Side-chain swaps in a minibinder against a Dinophyceae dehydrogenase domain protein

The target was the UDP-glucose/GDP-mannose dehydrogenase C-terminal domain-containing protein from Dinophyceae.

Target sequence, possibly a single domain: MLVNETMPDCVVEQAKRELALSGRTLAGVKCGVLGMAFKPNNDDWRESLAFKLRRLLLWEGAEVICTDVYLQRDGFVGLKQLLEEADFIFVGCPHAEYSKISFRTEQKVFDCWGFFVDAQLVVH

Starting minibinder of 82 residues: SRRAREAELRAEFERLLEVIERLPDGRAFRLAERFEDMVYARFPKSTRAALARRLGVANFSAAMARVYRRLFRREERRARRR

All structures and effects on binding were computational predictions rather than measurements.

1. The binder swaps S61→D + A65→E, both in helix 4, ranked better than the starting design and gave the new reference for subsequent rounds. S61 had hydrogen-bonded to target R54 and D74, whereas D61 lay against target G75 and bonded to its backbone. E65 rested on target L58, as the alanine had. Added negative charge near target R54 may have helped, but neither swap could be credited alone.

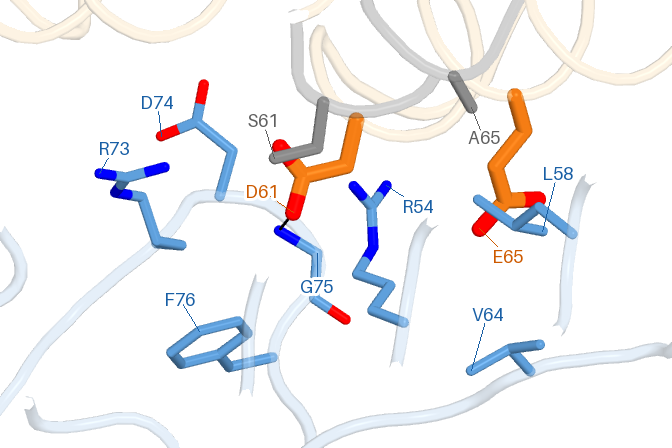
S61→D + A65→E near target R54, L58, D74 and G75, with old side chains in gray, new ones in orange and target residues in blue. In every panel, a dashed line is a polar contact in that particular model; the text goes by what most predictions agree on, which may be fewer bonds.

2. E33→D, in helix 2, scored about level with the reference, which was retained. The shorter acid kept both the packing and the salt bridge with target R55, while binder F29 gained contact with target L58. With the charge preserved, the position appeared to tolerate the loss of one methylene group.

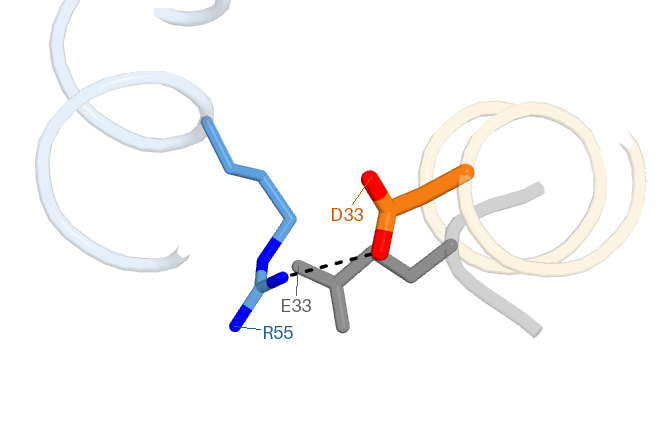
E33→D beside target R55.

3. D37→N + E65→R was expected to enhance affinity, and both swaps were carried forward. In helix 2, D37 had lain against target W45, and the neutral N37 hydrogen-bonded to target R73. Position 65 left target L58 to bond with the backbone of target V64, a strand residue, although this put the arginine near the like charge of target R54. Binder D61 exchanged its hydrogen bond to target G75 for a salt bridge with target R54 and contact with target D74. Binder F29 shifted from target R55 to L58, and binder R69 lost a backbone bond to target A62. The gain could have arisen anywhere in this rearrangement.

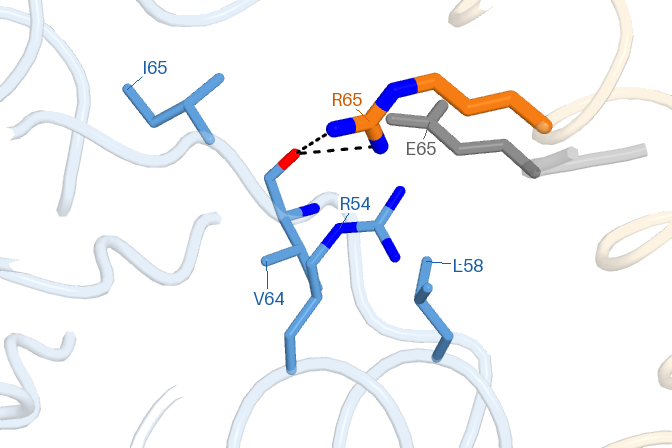
E65→R among target R54, L58, V64 and I65.

4. With D25→V + N59→H, the design ranked worse and was set aside. V25, in helix 2, met target W59 just as the aspartate had, and the loop residue H59 added target G75 to the existing contact with target D74. These contacts did not explain the decline.

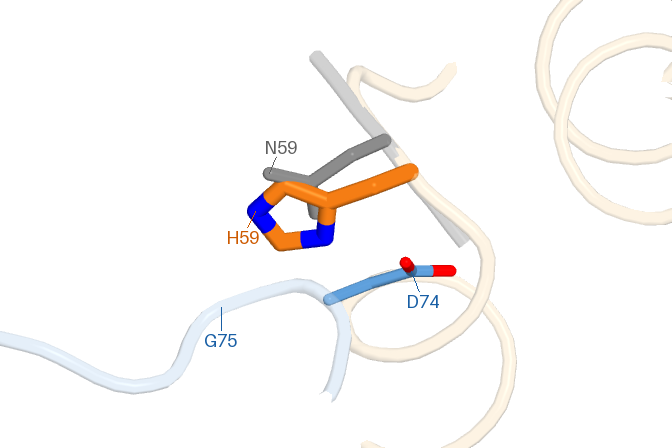
N59→H next to target D74 and G75.

5. The single swap D61→Q scored far below the reference. The aspartate had formed a salt bridge with target R54 while sitting against the target loop at D74 and G75. The variant could not be placed reliably on the target, so its contacts were unknown. Loss of the charge, the longer side chain or both may have been responsible.

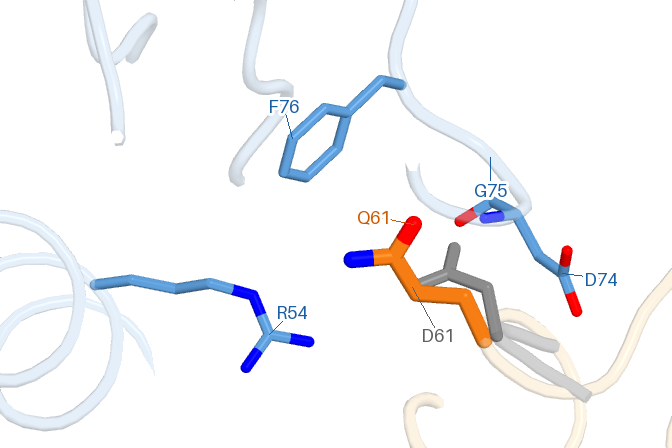
D61→Q with target R54, D74, G75 and F76.

6. E14→R + K45→E left the ranking essentially unchanged and was not adopted. Position 14, in helix 1, had no consistent contact with the target in either form, and position 45, in helix 3, only grazed target D74. Both charge reversals were probably too peripheral to matter.

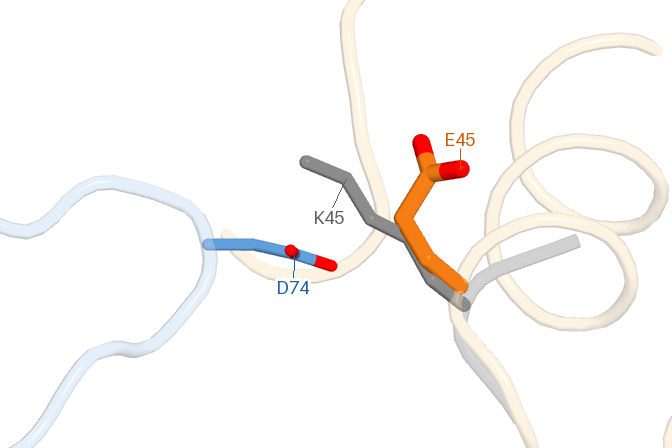
K45→E near target D74.

7. A large reduction in affinity was predicted for E36→H. This helix 2 glutamate had made a salt bridge with target R54, and without it no dependable binding arrangement emerged. Histidine is mostly uncharged at neutral pH and would be a poor substitute opposite an arginine. Together with round 5, this suggested that acids were valuable around target R54.

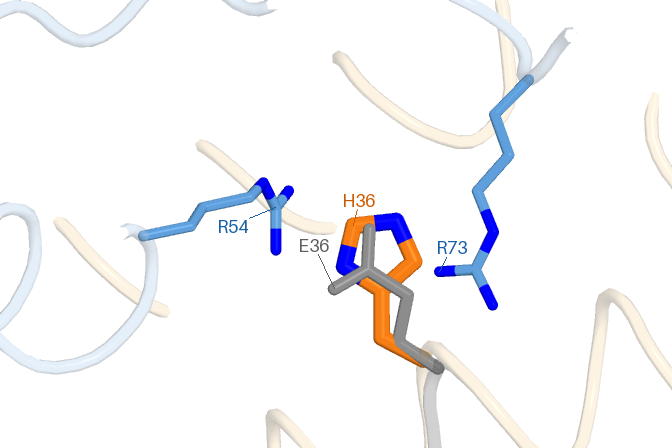
E36→H, overlaid on the earlier design's pose, with target R54 and R73.

8. D25→N + Y40→W scored below the reference. N25 stayed on target W59, and W40, in helix 2, covered target R73 and D74 as the tyrosine had. However, binder N37 lost its hydrogen bond to target R73, and binder F29 lost contact with target L58. The bulkier ring may have disturbed its neighbors, although removal of binder D25, shared with round 4, could also have contributed.

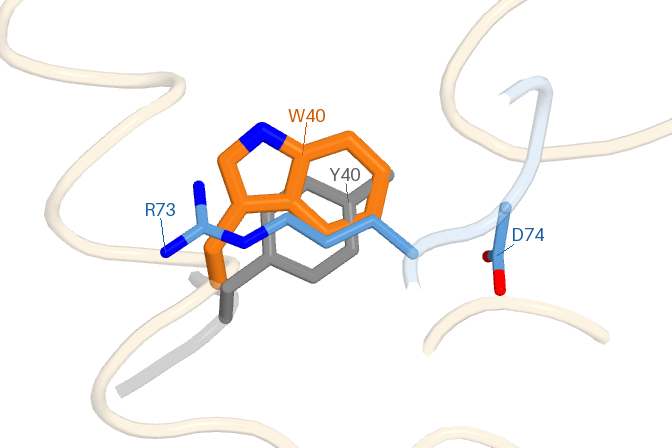
Y40→W against target R73 and D74.

9. The pair N37→G + F60→L ranked worse. Glycine gave up the hydrogen bond to target R73 and made no lasting contact in its place, while position 60, in helix 4, merely brushed target D74 before and after. The glycine was the likelier cause, since it also tends to destabilize helices, but it was not tested alone.

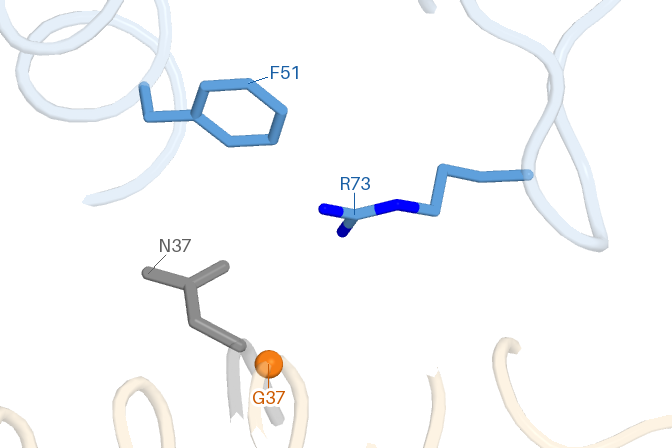
N37→G with target F51 and R73.

10. E33→Q + D61→E was expected to reduce affinity sharply. Q33 lay against target F51 and R55 but could no longer form the salt bridge with that arginine. E61 reproduced the contacts of the aspartate, including the bridge to target R54. This pointed to the lost charge at position 33, although a cost from lengthening residue 61 could not be excluded.

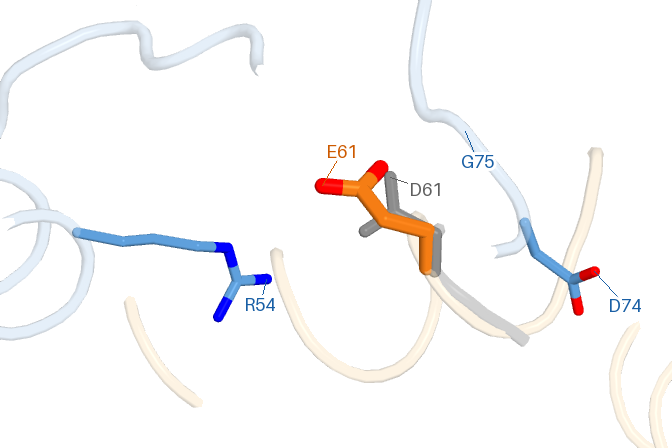
D61→E beside target R54, D74 and G75.

11. After F29→Y + R65→A, the design scored far below the reference. F29, in helix 2, had spanned target L58 and W59, whereas the tyrosine touched only the latter. A65 settled on target L58 without the backbone bond to target V64. Binder D61 lost its bridge to target R54 and its contact with target D74, regaining the bond to target G75, and binder F72 picked up target W59. The added hydroxyl may have suited the nonpolar patch poorly, and the alanine may have undone part of the round 3 rearrangement.

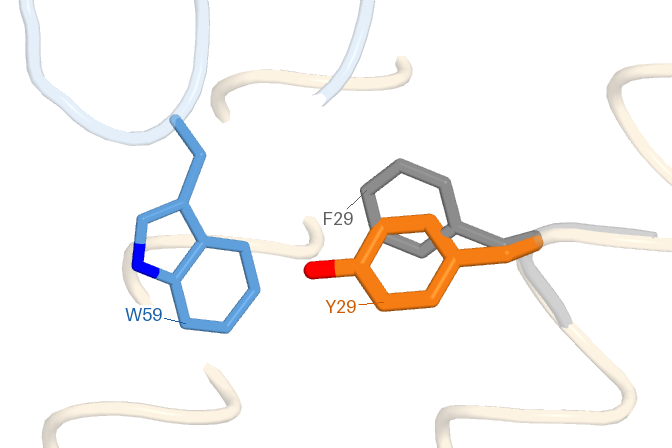
F29→Y at target W59, with the old binder superposed on the new pose.

12. E33→R + R48→P ranked far worse, and the complex could not be modelled with confidence. In the reference, binder E33 had paired with target R55, and binder R48, in helix 3, with target D74. The swaps removed both charge pairs, presumably setting one arginine against another and straining a helix with proline. Either might have sufficed.

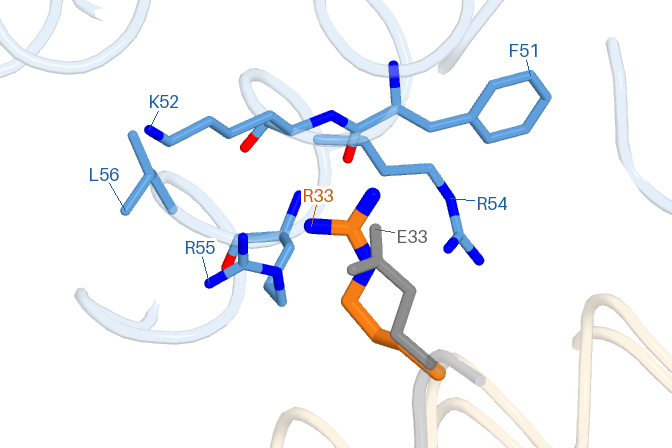
E33→R, overlaid on the earlier design's pose, among target F51, K52, R54, R55 and L56.

13. Predicted affinity fell steeply with F29→Y + R65→Q. Y29 touched target R55 and W59 but again left target L58. Q65 only skimmed target R54, L58 and V64, without the arginine's backbone bond. Binder D61 also lost contact with target D74, and binder F72 with target A27. Because rounds 11 and 13 both introduced Y29 and removed R65, the two effects remained entangled.

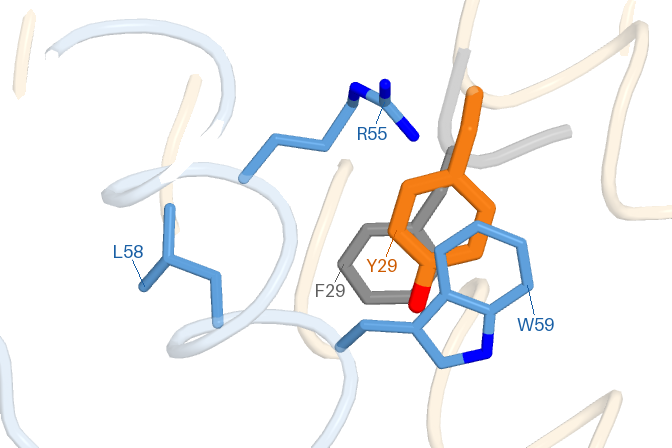
F29→Y with target R55, L58 and W59.

14. E33→Q + N37→E scored far below the reference. Q33 stayed against target R55, with a hydrogen bond replacing the salt bridge. E37 lost the asparagine's bond to target R73 and found no stable partner, despite its complementary charge. As in round 10, a neutral amide seemed inadequate at position 33, though the second swap may have shared the blame.

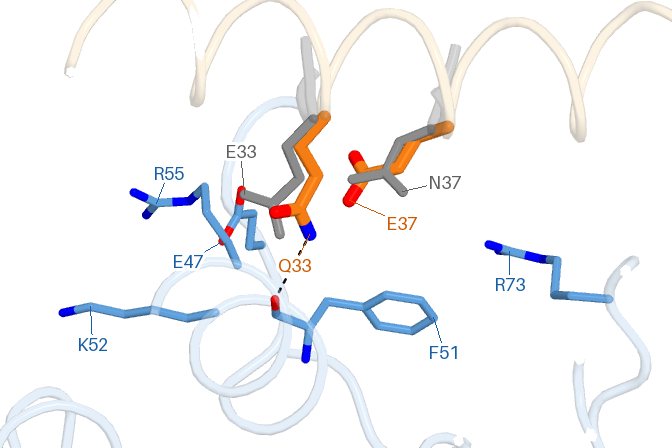
E33→Q + N37→E near target E47, F51, K52, R55 and R73.

15. On its own, R48→P ranked far worse. The salt bridge with target D74 disappeared, the proline made no persistent contact, and binder D61 also came away from target D74. This half of round 12 was therefore enough for a large decline, whether through the missing charge pair, distortion of helix 3 or both.

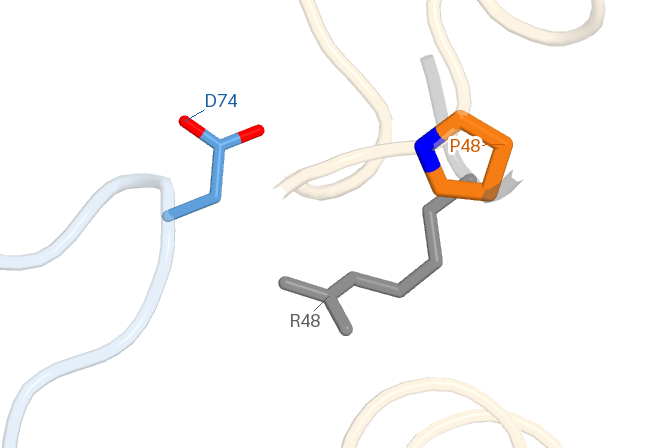
R48→P opposite target D74.

16. E75→R, in helix 4, was expected to enhance affinity greatly, and the variant became the reference. The glutamate had scarcely reached target W59. The arginine lay against that tryptophan, hydrogen-bonded to its backbone and formed a salt bridge with target E60. A long cationic side chain apparently suited a site that offered an aromatic ring, a carbonyl and an acid together. The gain came even though binder D61 lost its bridge to target R54.

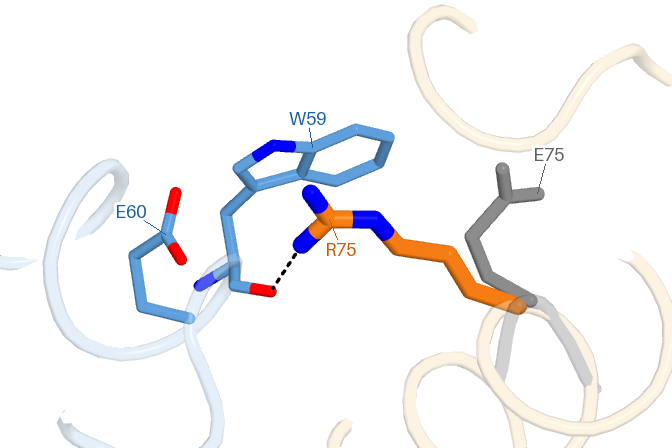
E75→R beside target W59 and E60.

17. R30→D + F60→S scored below the new reference. R30, in helix 2, had rested against target R55, but the aspartate made no sustained contact despite its opposite charge, perhaps because it was too short. S60 gained a hydrogen bond to target D74. Binder D61 recovered its bridge to target R54, which also came close to the like charge of binder R65. The new polar bonds seemingly did not offset the costs of the two swaps.

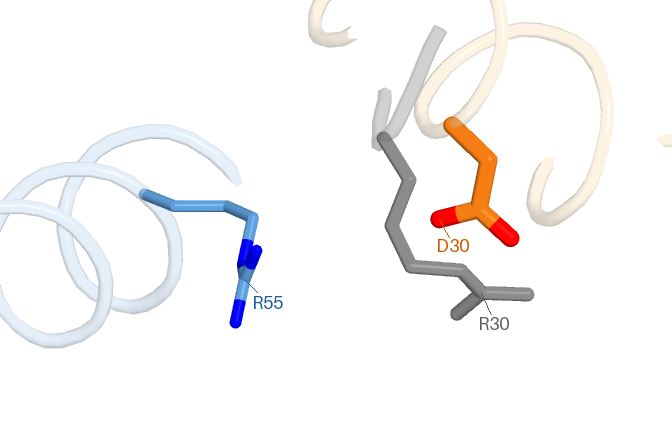
R30→D near target R55.

18. The combination N37→G + R75→T ranked far worse. G37 lost the bond to target R73 and most of the contact with target W45. T75 only brushed target W59, forfeiting both the backbone bond and the bridge to target E60. Binder R30 left target R55, while binder D61 regained its bridge to target R54. The decline exceeded that of round 9, which also included G37, consistent with a major role for R75.

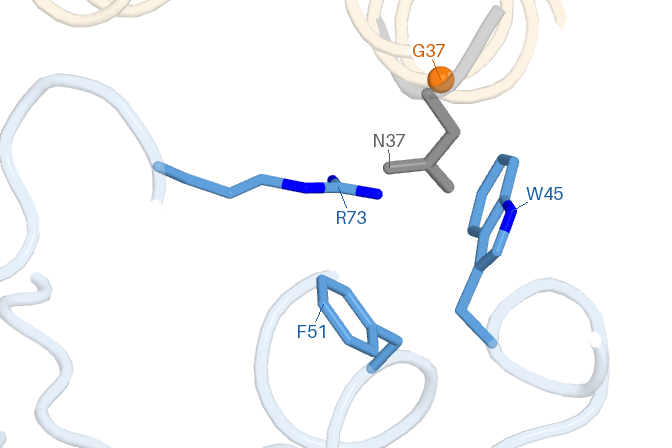
N37→G with target W45, F51 and R73.

19. N37→G + F72→R was expected to reduce affinity. G37 made only glancing contact with target W45 and R73. F72, in helix 4, had fitted against target A27, E60 and G61, of which the arginine retained only G61. Binder R75 lost its bridge to target E60, possibly disturbed by the new positive charge one turn away. Elsewhere, binder F29 gained target R55, and target R54 paired with binder D61 while lying close to binder R65. The cost could not be divided between the swaps.

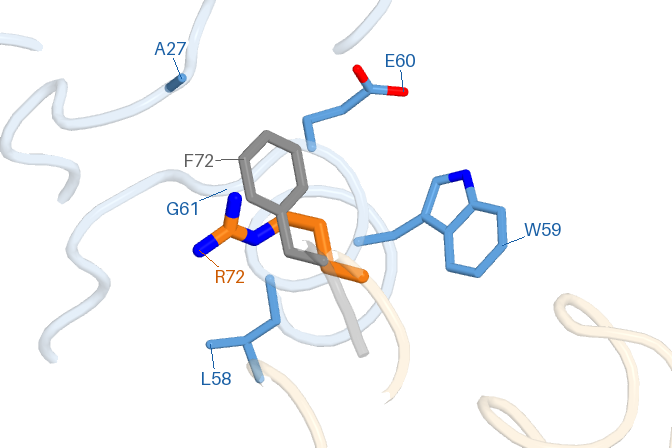
F72→R among target A27, L58, W59, E60 and G61.

The best design was that of round 16, which carried D37→N + S61→D + A65→R + E75→R relative to the start. It ranked far better than the starting design, and its interface was predicted with confidence.

Final sequence: SRRAREAELRAEFERLLEVIERLPDGRAFRLAERFENMVYARFPKSTRAALARRLGVANFDAAMRRVYRRLFRRRERRARRR

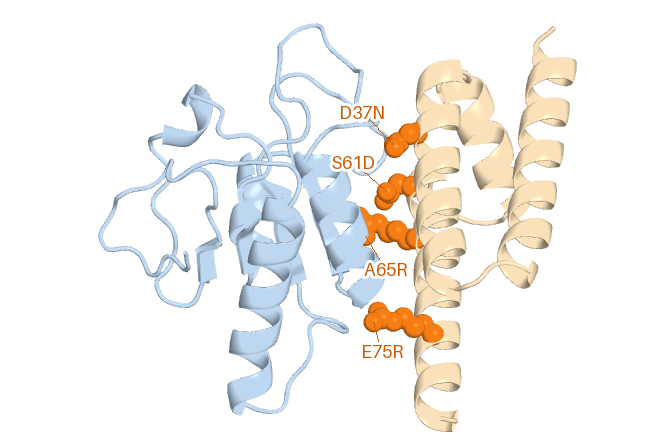
The final complex, with the target in pale blue, the binder in pale orange and side chains that differ from the start as orange spheres.

Overall, the predictions favored a binder that matched the target's charges locally, mainly from helices 2 and 4. Single swaps gave the firmest support to binder E36 opposite target R54, binder R48 opposite target D74, binder D61 against the target's D74–G75 loop, and binder R75 at target W59 and E60. The value of D61 probably went beyond its salt bridge, which the best design lacked. Either acid served at binder position 33, facing target R55.

Paired swaps more tentatively favored binder N37 bonding to target R73, binder R65 reaching the backbone of target V64, and binder D25 and R30 lying on target W59 and R55, respectively. They also supported keeping the aromatic packing of binder F29 on target L58 and W59, binder Y40 on target R73 and D74, and binder F72 on target A27, E60 and G61. The predictions disfavored neutral replacements for the binder's acids at 36 and 61 and proline at 48, along with combinations that removed the acid at 33, shortened R65 or R75, or placed glycine at 37 or tyrosine at 29.